The target was a serine kinase from Propionibacteriaceae, possibly a single domain of it: MIPELSDHELTQALGRTPGRRERQAAGEVIWFDDDRVLLADLAVPGAGAGAVFDGLLDAAARVGHLTMVLDEPPVRAIVVDGALPGSRQAVAADGRAVLTLVLPRGFPAGAEIAAARLLADRLQ

The starting binder was a nanobody (VHH): QLQLVESGGGLVQAGGSMRLSCAASGSISNYVMGWHRQAPGKQRELVAAILYEVTGYDDSVKGRFTISRDNTKNTVYLQMNSLKVEDTAVYYCARSDFVRPFDYYWGQGTQVTVSS

The site spanned target strands bearing Val29, Arg36 and Leu38, a loop through Ala83, Leu84 and Pro85, and a helical surface around Val52, Leu56 and Ala59. The binder's CDR2 lay against the strands and loop, while CDR3 reached the helical surface. Numbering is sequential along each chain and follows no antibody scheme. All structures were computed, and all outcomes were predicted from them rather than measured. Each mutant was made from, and compared with, the best design so far, called the incumbent.

P101A produced essentially unaltered predicted binding. Pro101 in CDR3 had rested against target Leu56 and Ala59, whereas alanine made no persistent contact. Those proline contacts seemed to contribute little in this setting, and the starting design remained the incumbent.

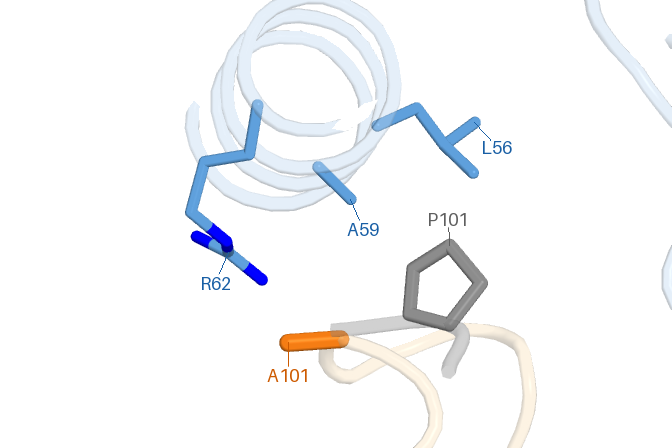
P101A beside target Leu56, Ala59 and Arg62, with the old side chain in gray, the new one in orange and target residues in blue. In every panel, a dashed line is a polar contact in that particular model; the description keeps to bonds found in a majority of the models.

L51D appeared detrimental to predicted binding and was dropped. Leu51 in CDR2 had lain against target Leu38, but the mutant could not be placed reliably. A plausible cause was the cost of stripping water from a carboxylate beside a nonpolar surface.

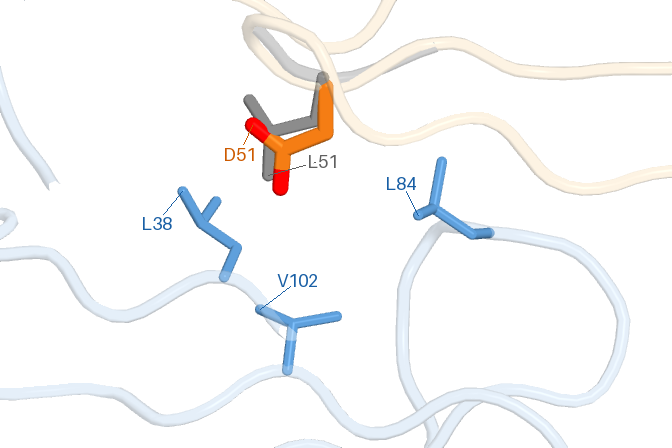
L51D, overlaid on the earlier design's pose, with target Leu38, Leu84 and Val102.

With Y52F+V54L, both in CDR2, the binder was predicted to bind about as well as before. Phe52 kept the tyrosine's contacts with target Ala26 and Leu38. Leu54 retained those of valine with target Val29, Arg36, Leu38 and Leu84 and also reached Val37 and Val102, while binder Asp103 gained a salt bridge to target Arg62. The added contacts brought no net advantage, and the pair was not kept.

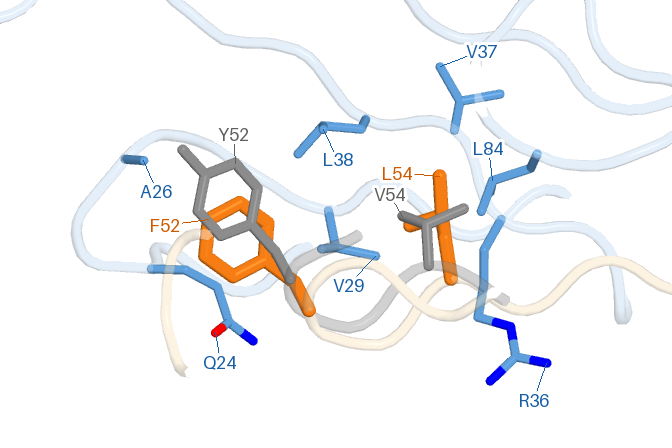
Y52F+V54L among target Ala26, Val29, Arg36, Val37, Leu38 and Leu84.

G56P rendered the modelled binder less potent than the incumbent and was set aside. Gly56 in CDR2 had only grazed target Leu84 and Pro85, and the mutant had no dependable binding geometry. Proline adds bulk and restricts the backbone, either of which may have been unwelcome so near the target loop.

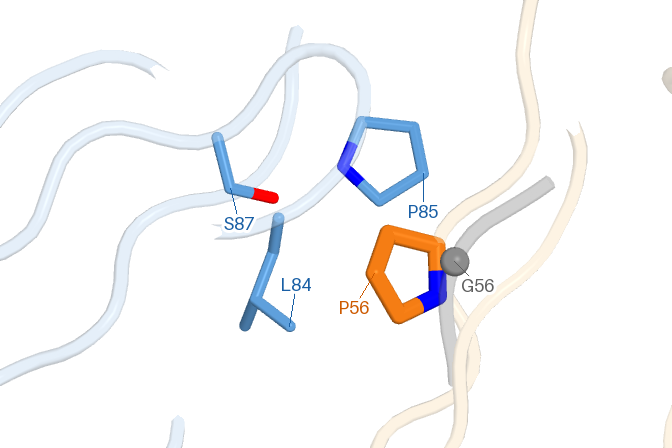
G56P near target Leu84, Pro85 and Ser87.

When N30D was made, predicted recognition of the target continued largely unaltered. Asn30 in CDR1 had no stable partner, and aspartate merely brushed target Ala26. The position seemed peripheral enough to tolerate a charge, and the incumbent stood.

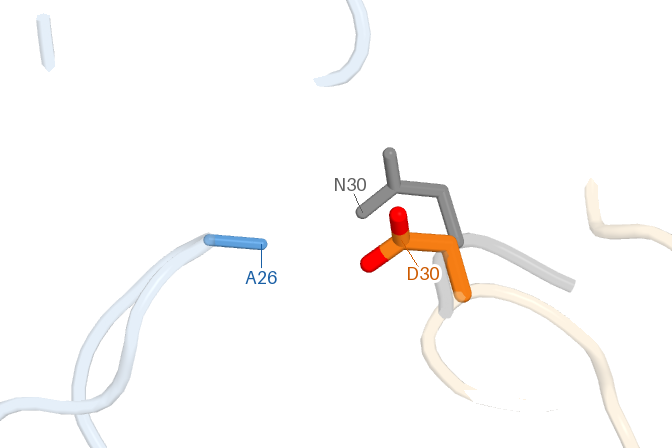
N30D beside target Ala26.

V54L alone produced tighter predicted binding and became the incumbent. Like valine, Leu54 sat among target Val29, Arg36, Leu38 and Leu84, and the salt bridge from binder Asp103 to target Arg62 appeared again. The longer side chain probably filled this largely nonpolar pocket better. Since the same substitution had brought no gain alongside Y52F, losing the Tyr52 hydroxyl had apparently offset its benefit.

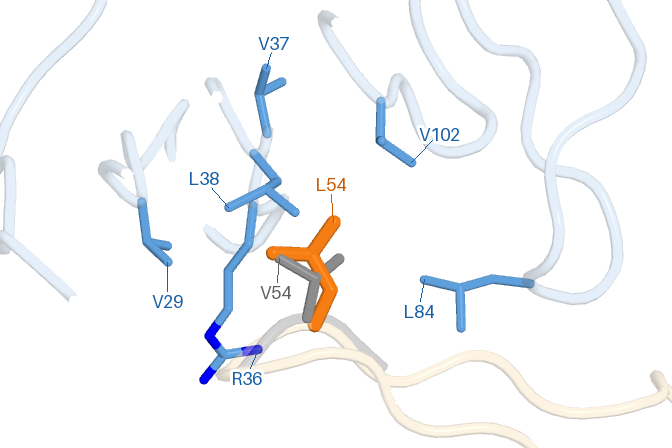
V54L among target Val29, Arg36, Val37, Leu38, Leu84 and Val102.

F98I appeared beneficial to computed binding and was carried forward. Ile98 in CDR3 preserved the phenylalanine's contact with target Leu42 and added a backbone hydrogen bond to target Gln89. Nearby, binder Pro101 exchanged target Leu56 for Ala83. Replacing the ring with a compact aliphatic group may have let the CDR3 backbone settle into a better position for hydrogen bonding.

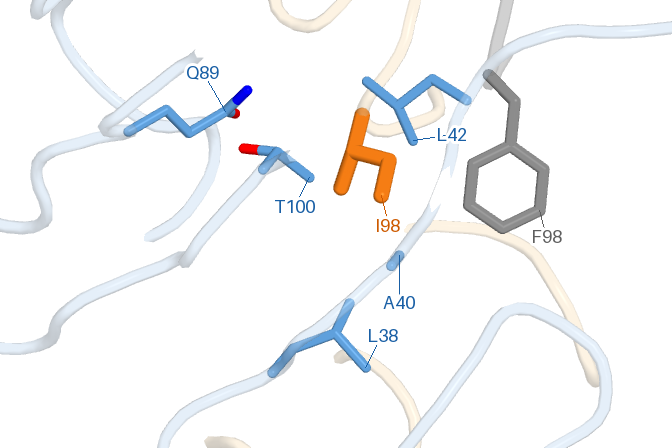
F98I, with the old binder overlaid on the new pose, near target Leu38, Leu42 and Gln89.

As for L54F+D103R, the binder ended up binding far worse in the prediction, and the pair was discarded. In the incumbent, Leu54 touched target Val37 and Val102 as well as its earlier partners, and Asp103 in CDR3 paired with target Arg62. The mutant had no reliable pose. The ring may have crowded the pocket and the arginine may have repelled Arg62, but their effects could not be separated.

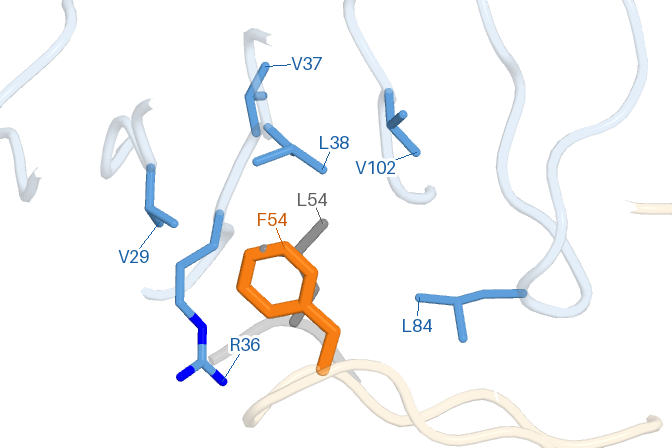
L54F among target Val29, Arg36, Val37, Leu38, Leu84 and Val102.

L54I left the binder less potent in the model and was not adopted. Isoleucine held on to target Leu38 and Leu84 but lost Val29, Arg36, Val37 and Val102. It matches leucine in size but branches nearer the backbone, as valine does, suggesting that the pocket was sensitive to shape as well as hydrophobicity.

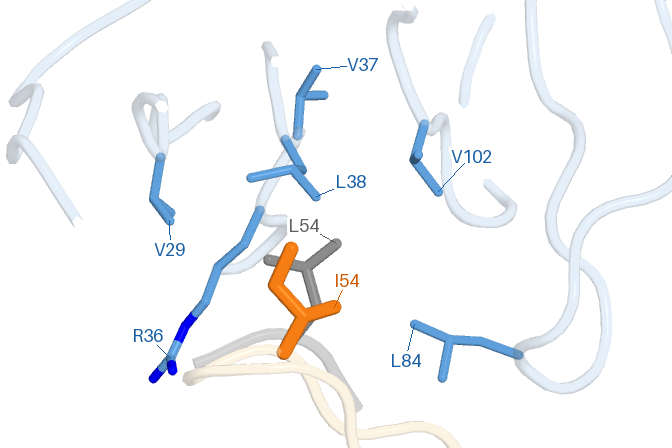
L54I with target Val29, Arg36, Val37, Leu38, Leu84 and Val102.

Once G56V was introduced, predicted recognition deteriorated, so glycine stayed. Val56 pressed against target Leu84, binder Ala49 shifted from Leu84 to target Pro85, and the salt bridge between framework Asp59 and target Arg105 disappeared. The new nonpolar contact seemed to come at the price of disturbing how the surrounding binder surface met the target.

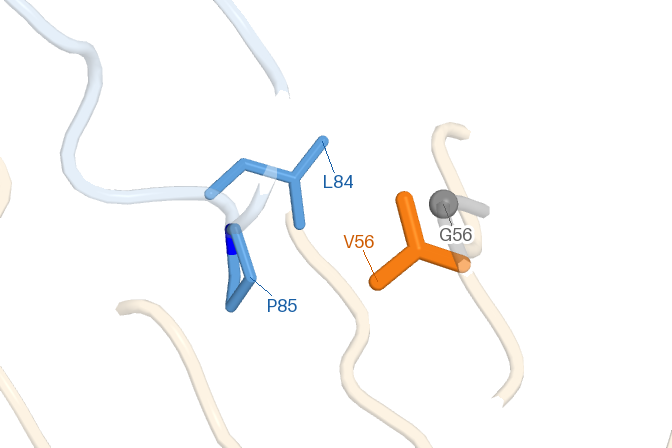
G56V beside target Leu84 and Pro85.

L54I+G56K produced much weaker predicted binding and was rejected. No trustworthy pose showed what replaced the pocket contacts of Leu54 or the light touch of Gly56 on target Pro85. Because L54I alone had cost less, the long, charged lysine probably added a penalty of its own.

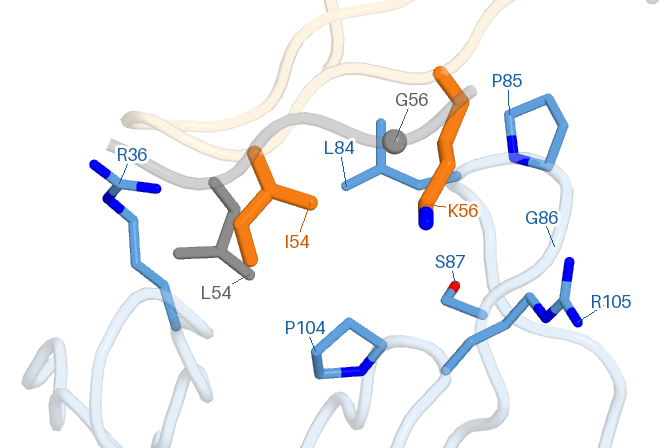
L54I+G56K near target Arg36, Leu84, Pro85 and Arg105.

L54E appeared severely detrimental to modelled binding and was not retained. Glutamate kept contact only with target Arg36. Binder Tyr52 also lost target Leu38, and binder Glu53 lost its backbone hydrogen bond to Arg36. The nearby positive charge apparently could not compensate for placing a carboxylate among aliphatic side chains.

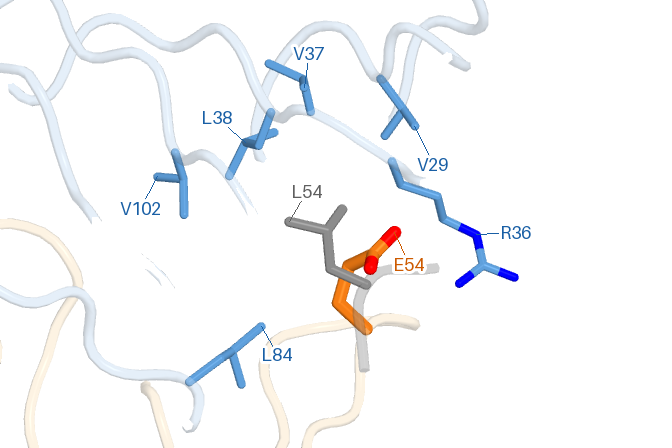
L54E among target Val29, Arg36, Val37, Leu38, Leu84 and Val102.

With L54Y, the binder was expected to bind far worse, and the incumbent was unchanged. Leucine's close fit between the target strands and Leu84 gave way to an uncertain pose. Tyrosine's rigid ring and polar hydroxyl were presumably hard to accommodate in that space.

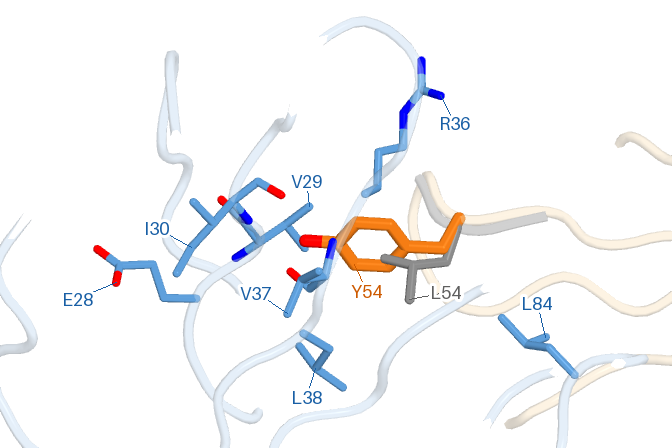
L54Y, overlaid on the earlier design's pose, with target Val29, Arg36, Leu38 and Leu84.

V99M+F102Y, both in CDR3, rendered the binder more potent in the prediction and became the incumbent. Met99 kept valine's contacts with target Leu42 and Val52 and extended to Val44. Phe102 had lain against target Val63 and Asp81; Tyr102 met target Ala59, Ala60 and Val63 and hydrogen-bonded to the Asp81 backbone. Binder Pro101 also regained target Leu56. Methionine's flexible reach and tyrosine's hydroxyl were both plausible contributors, but neither substitution was tested alone.

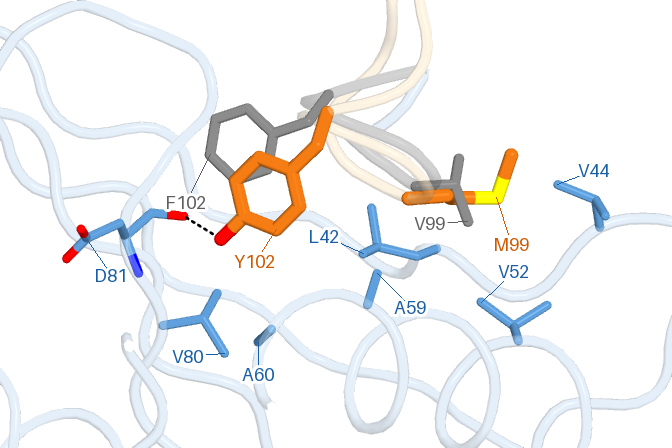
V99M+F102Y with target Leu42, Val44, Val52, Ala59, Ala60 and Asp81.

When L54V+G56V was made, computed recognition deteriorated sharply, and neither substitution was kept. Val54 retained target Arg36, Leu38 and Leu84 but fell short of Val29, Val37 and Val102. Val56 again met target Leu84, and binder Tyr57 lost its backbone hydrogen bond to target Arg105. Valine had been inferior at each position separately, so an underfilled pocket and a crowded loop probably compounded one another.

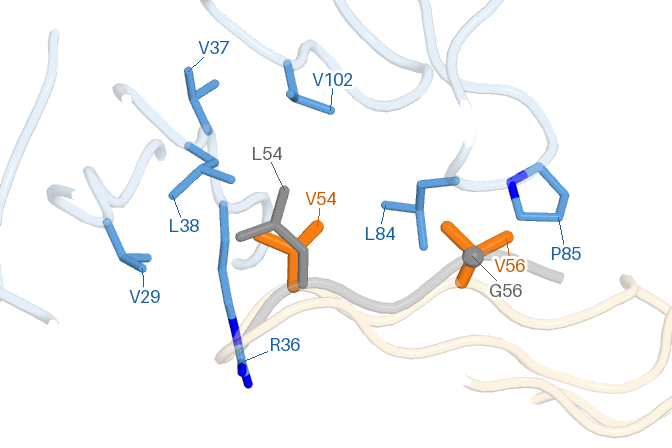
L54V+G56V among target Val29, Arg36, Leu38, Leu84, Pro85 and Val102.

L54Y, retested on the incumbent carrying Met99 and Tyr102, produced much weaker predicted binding and was dropped. Once more, no reliable arrangement replaced the leucine's pocket contacts. The improved CDR3 evidently could not make up for a bulky aromatic residue at this CDR2 position.

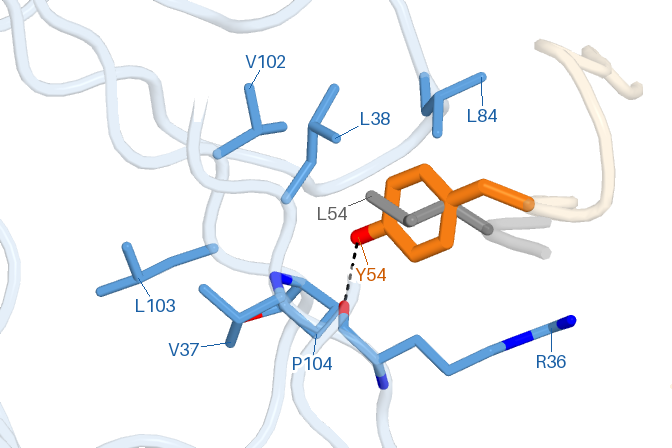
L54Y near target Arg36, Val37, Leu38, Leu84, Val102 and Pro104.

G56A appeared detrimental to predicted binding and was set aside. Where glycine had skimmed target Pro85, alanine leaned on Leu84. Binder Ala49 again moved to Pro85, Tyr52 lost target Ala26, and Tyr57 lost its backbone hydrogen bond to target Arg105. Even a methyl group reproduced much of the rearrangement seen with valine, suggesting that the position lacked room for a side chain or needed glycine's backbone freedom.

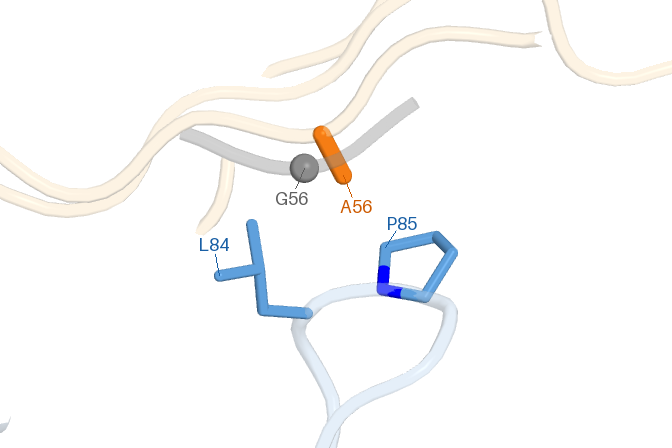
G56A beside target Leu84 and Pro85.

As for L51I, the binder ended up binding better in the model, and the substitution was kept. Both leucine and isoleucine made only glancing contact with target Leu38 and Leu84. Elsewhere, binder Ile98 gained packing against target Leu38 and lost it against Gln89, while keeping its hydrogen bond there. The contacts at position 51 did not explain the gain, which may have been indirect.

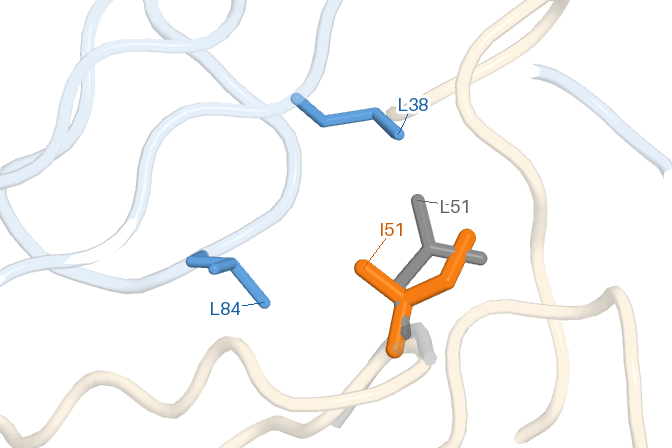
L51I beside target Leu38 and Leu84.

The best design overall carried L51I+V54L+F98I+V99M+F102Y. It had a confidently modelled interface and was predicted to bind far better than the starting nanobody.

Its sequence was: QLQLVESGGGLVQAGGSMRLSCAASGSISNYVMGWHRQAPGKQRELVAAIIYELTGYDDSVKGRFTISRDNTKNTVYLQMNSLKVEDTAVYYCARSDIMRPYDYYWGQGTQVTVSS

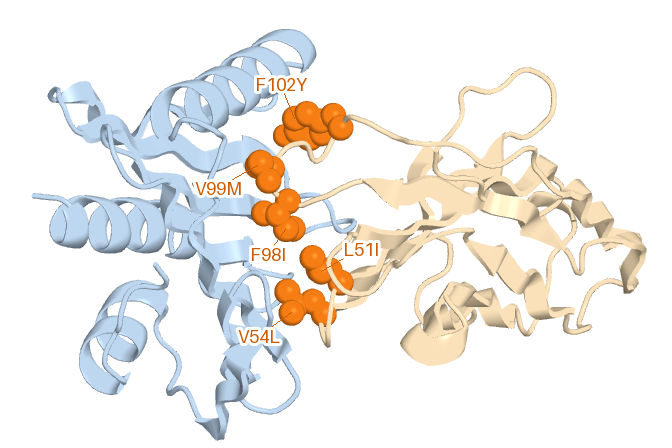
The whole final complex, with the target in pale blue, the binder in pale orange and side chains that differ from the start as orange spheres.

The predictions favored a binder that met this target with well-fitted nonpolar side chains from both CDR2 and CDR3. In CDR2, the clearest preference was for leucine at position 54, in the pocket formed by target Val29, Arg36, Val37, Leu38, Leu84 and Val102. Glycine was preferred at binder position 56 and isoleucine at 51. Tyrosine was probably preferable at 52, where it hydrogen-bonded to the backbone of target Ala26 in the final model.

In CDR3, the predictions favored Ile98, lying against target Leu38, Leu42 and Val102 with a backbone hydrogen bond to Gln89. They also favored Met99 and Tyr102 as a pair, the former covering target Leu42 and Val52 and the latter linking the helical surface to the backbone of target Asp81. Binder Tyr57 and Asp59 both engaged target Arg105, although neither was varied.

The changes to avoid were an acidic residue at binder position 51 or 54, an aromatic or β-branched residue at 54, and any of the side chains tried at 56. A new contact was not enough by itself: at position 56, added packing on target Leu84 came with lost polar bonds to target Arg105 and weaker predicted binding.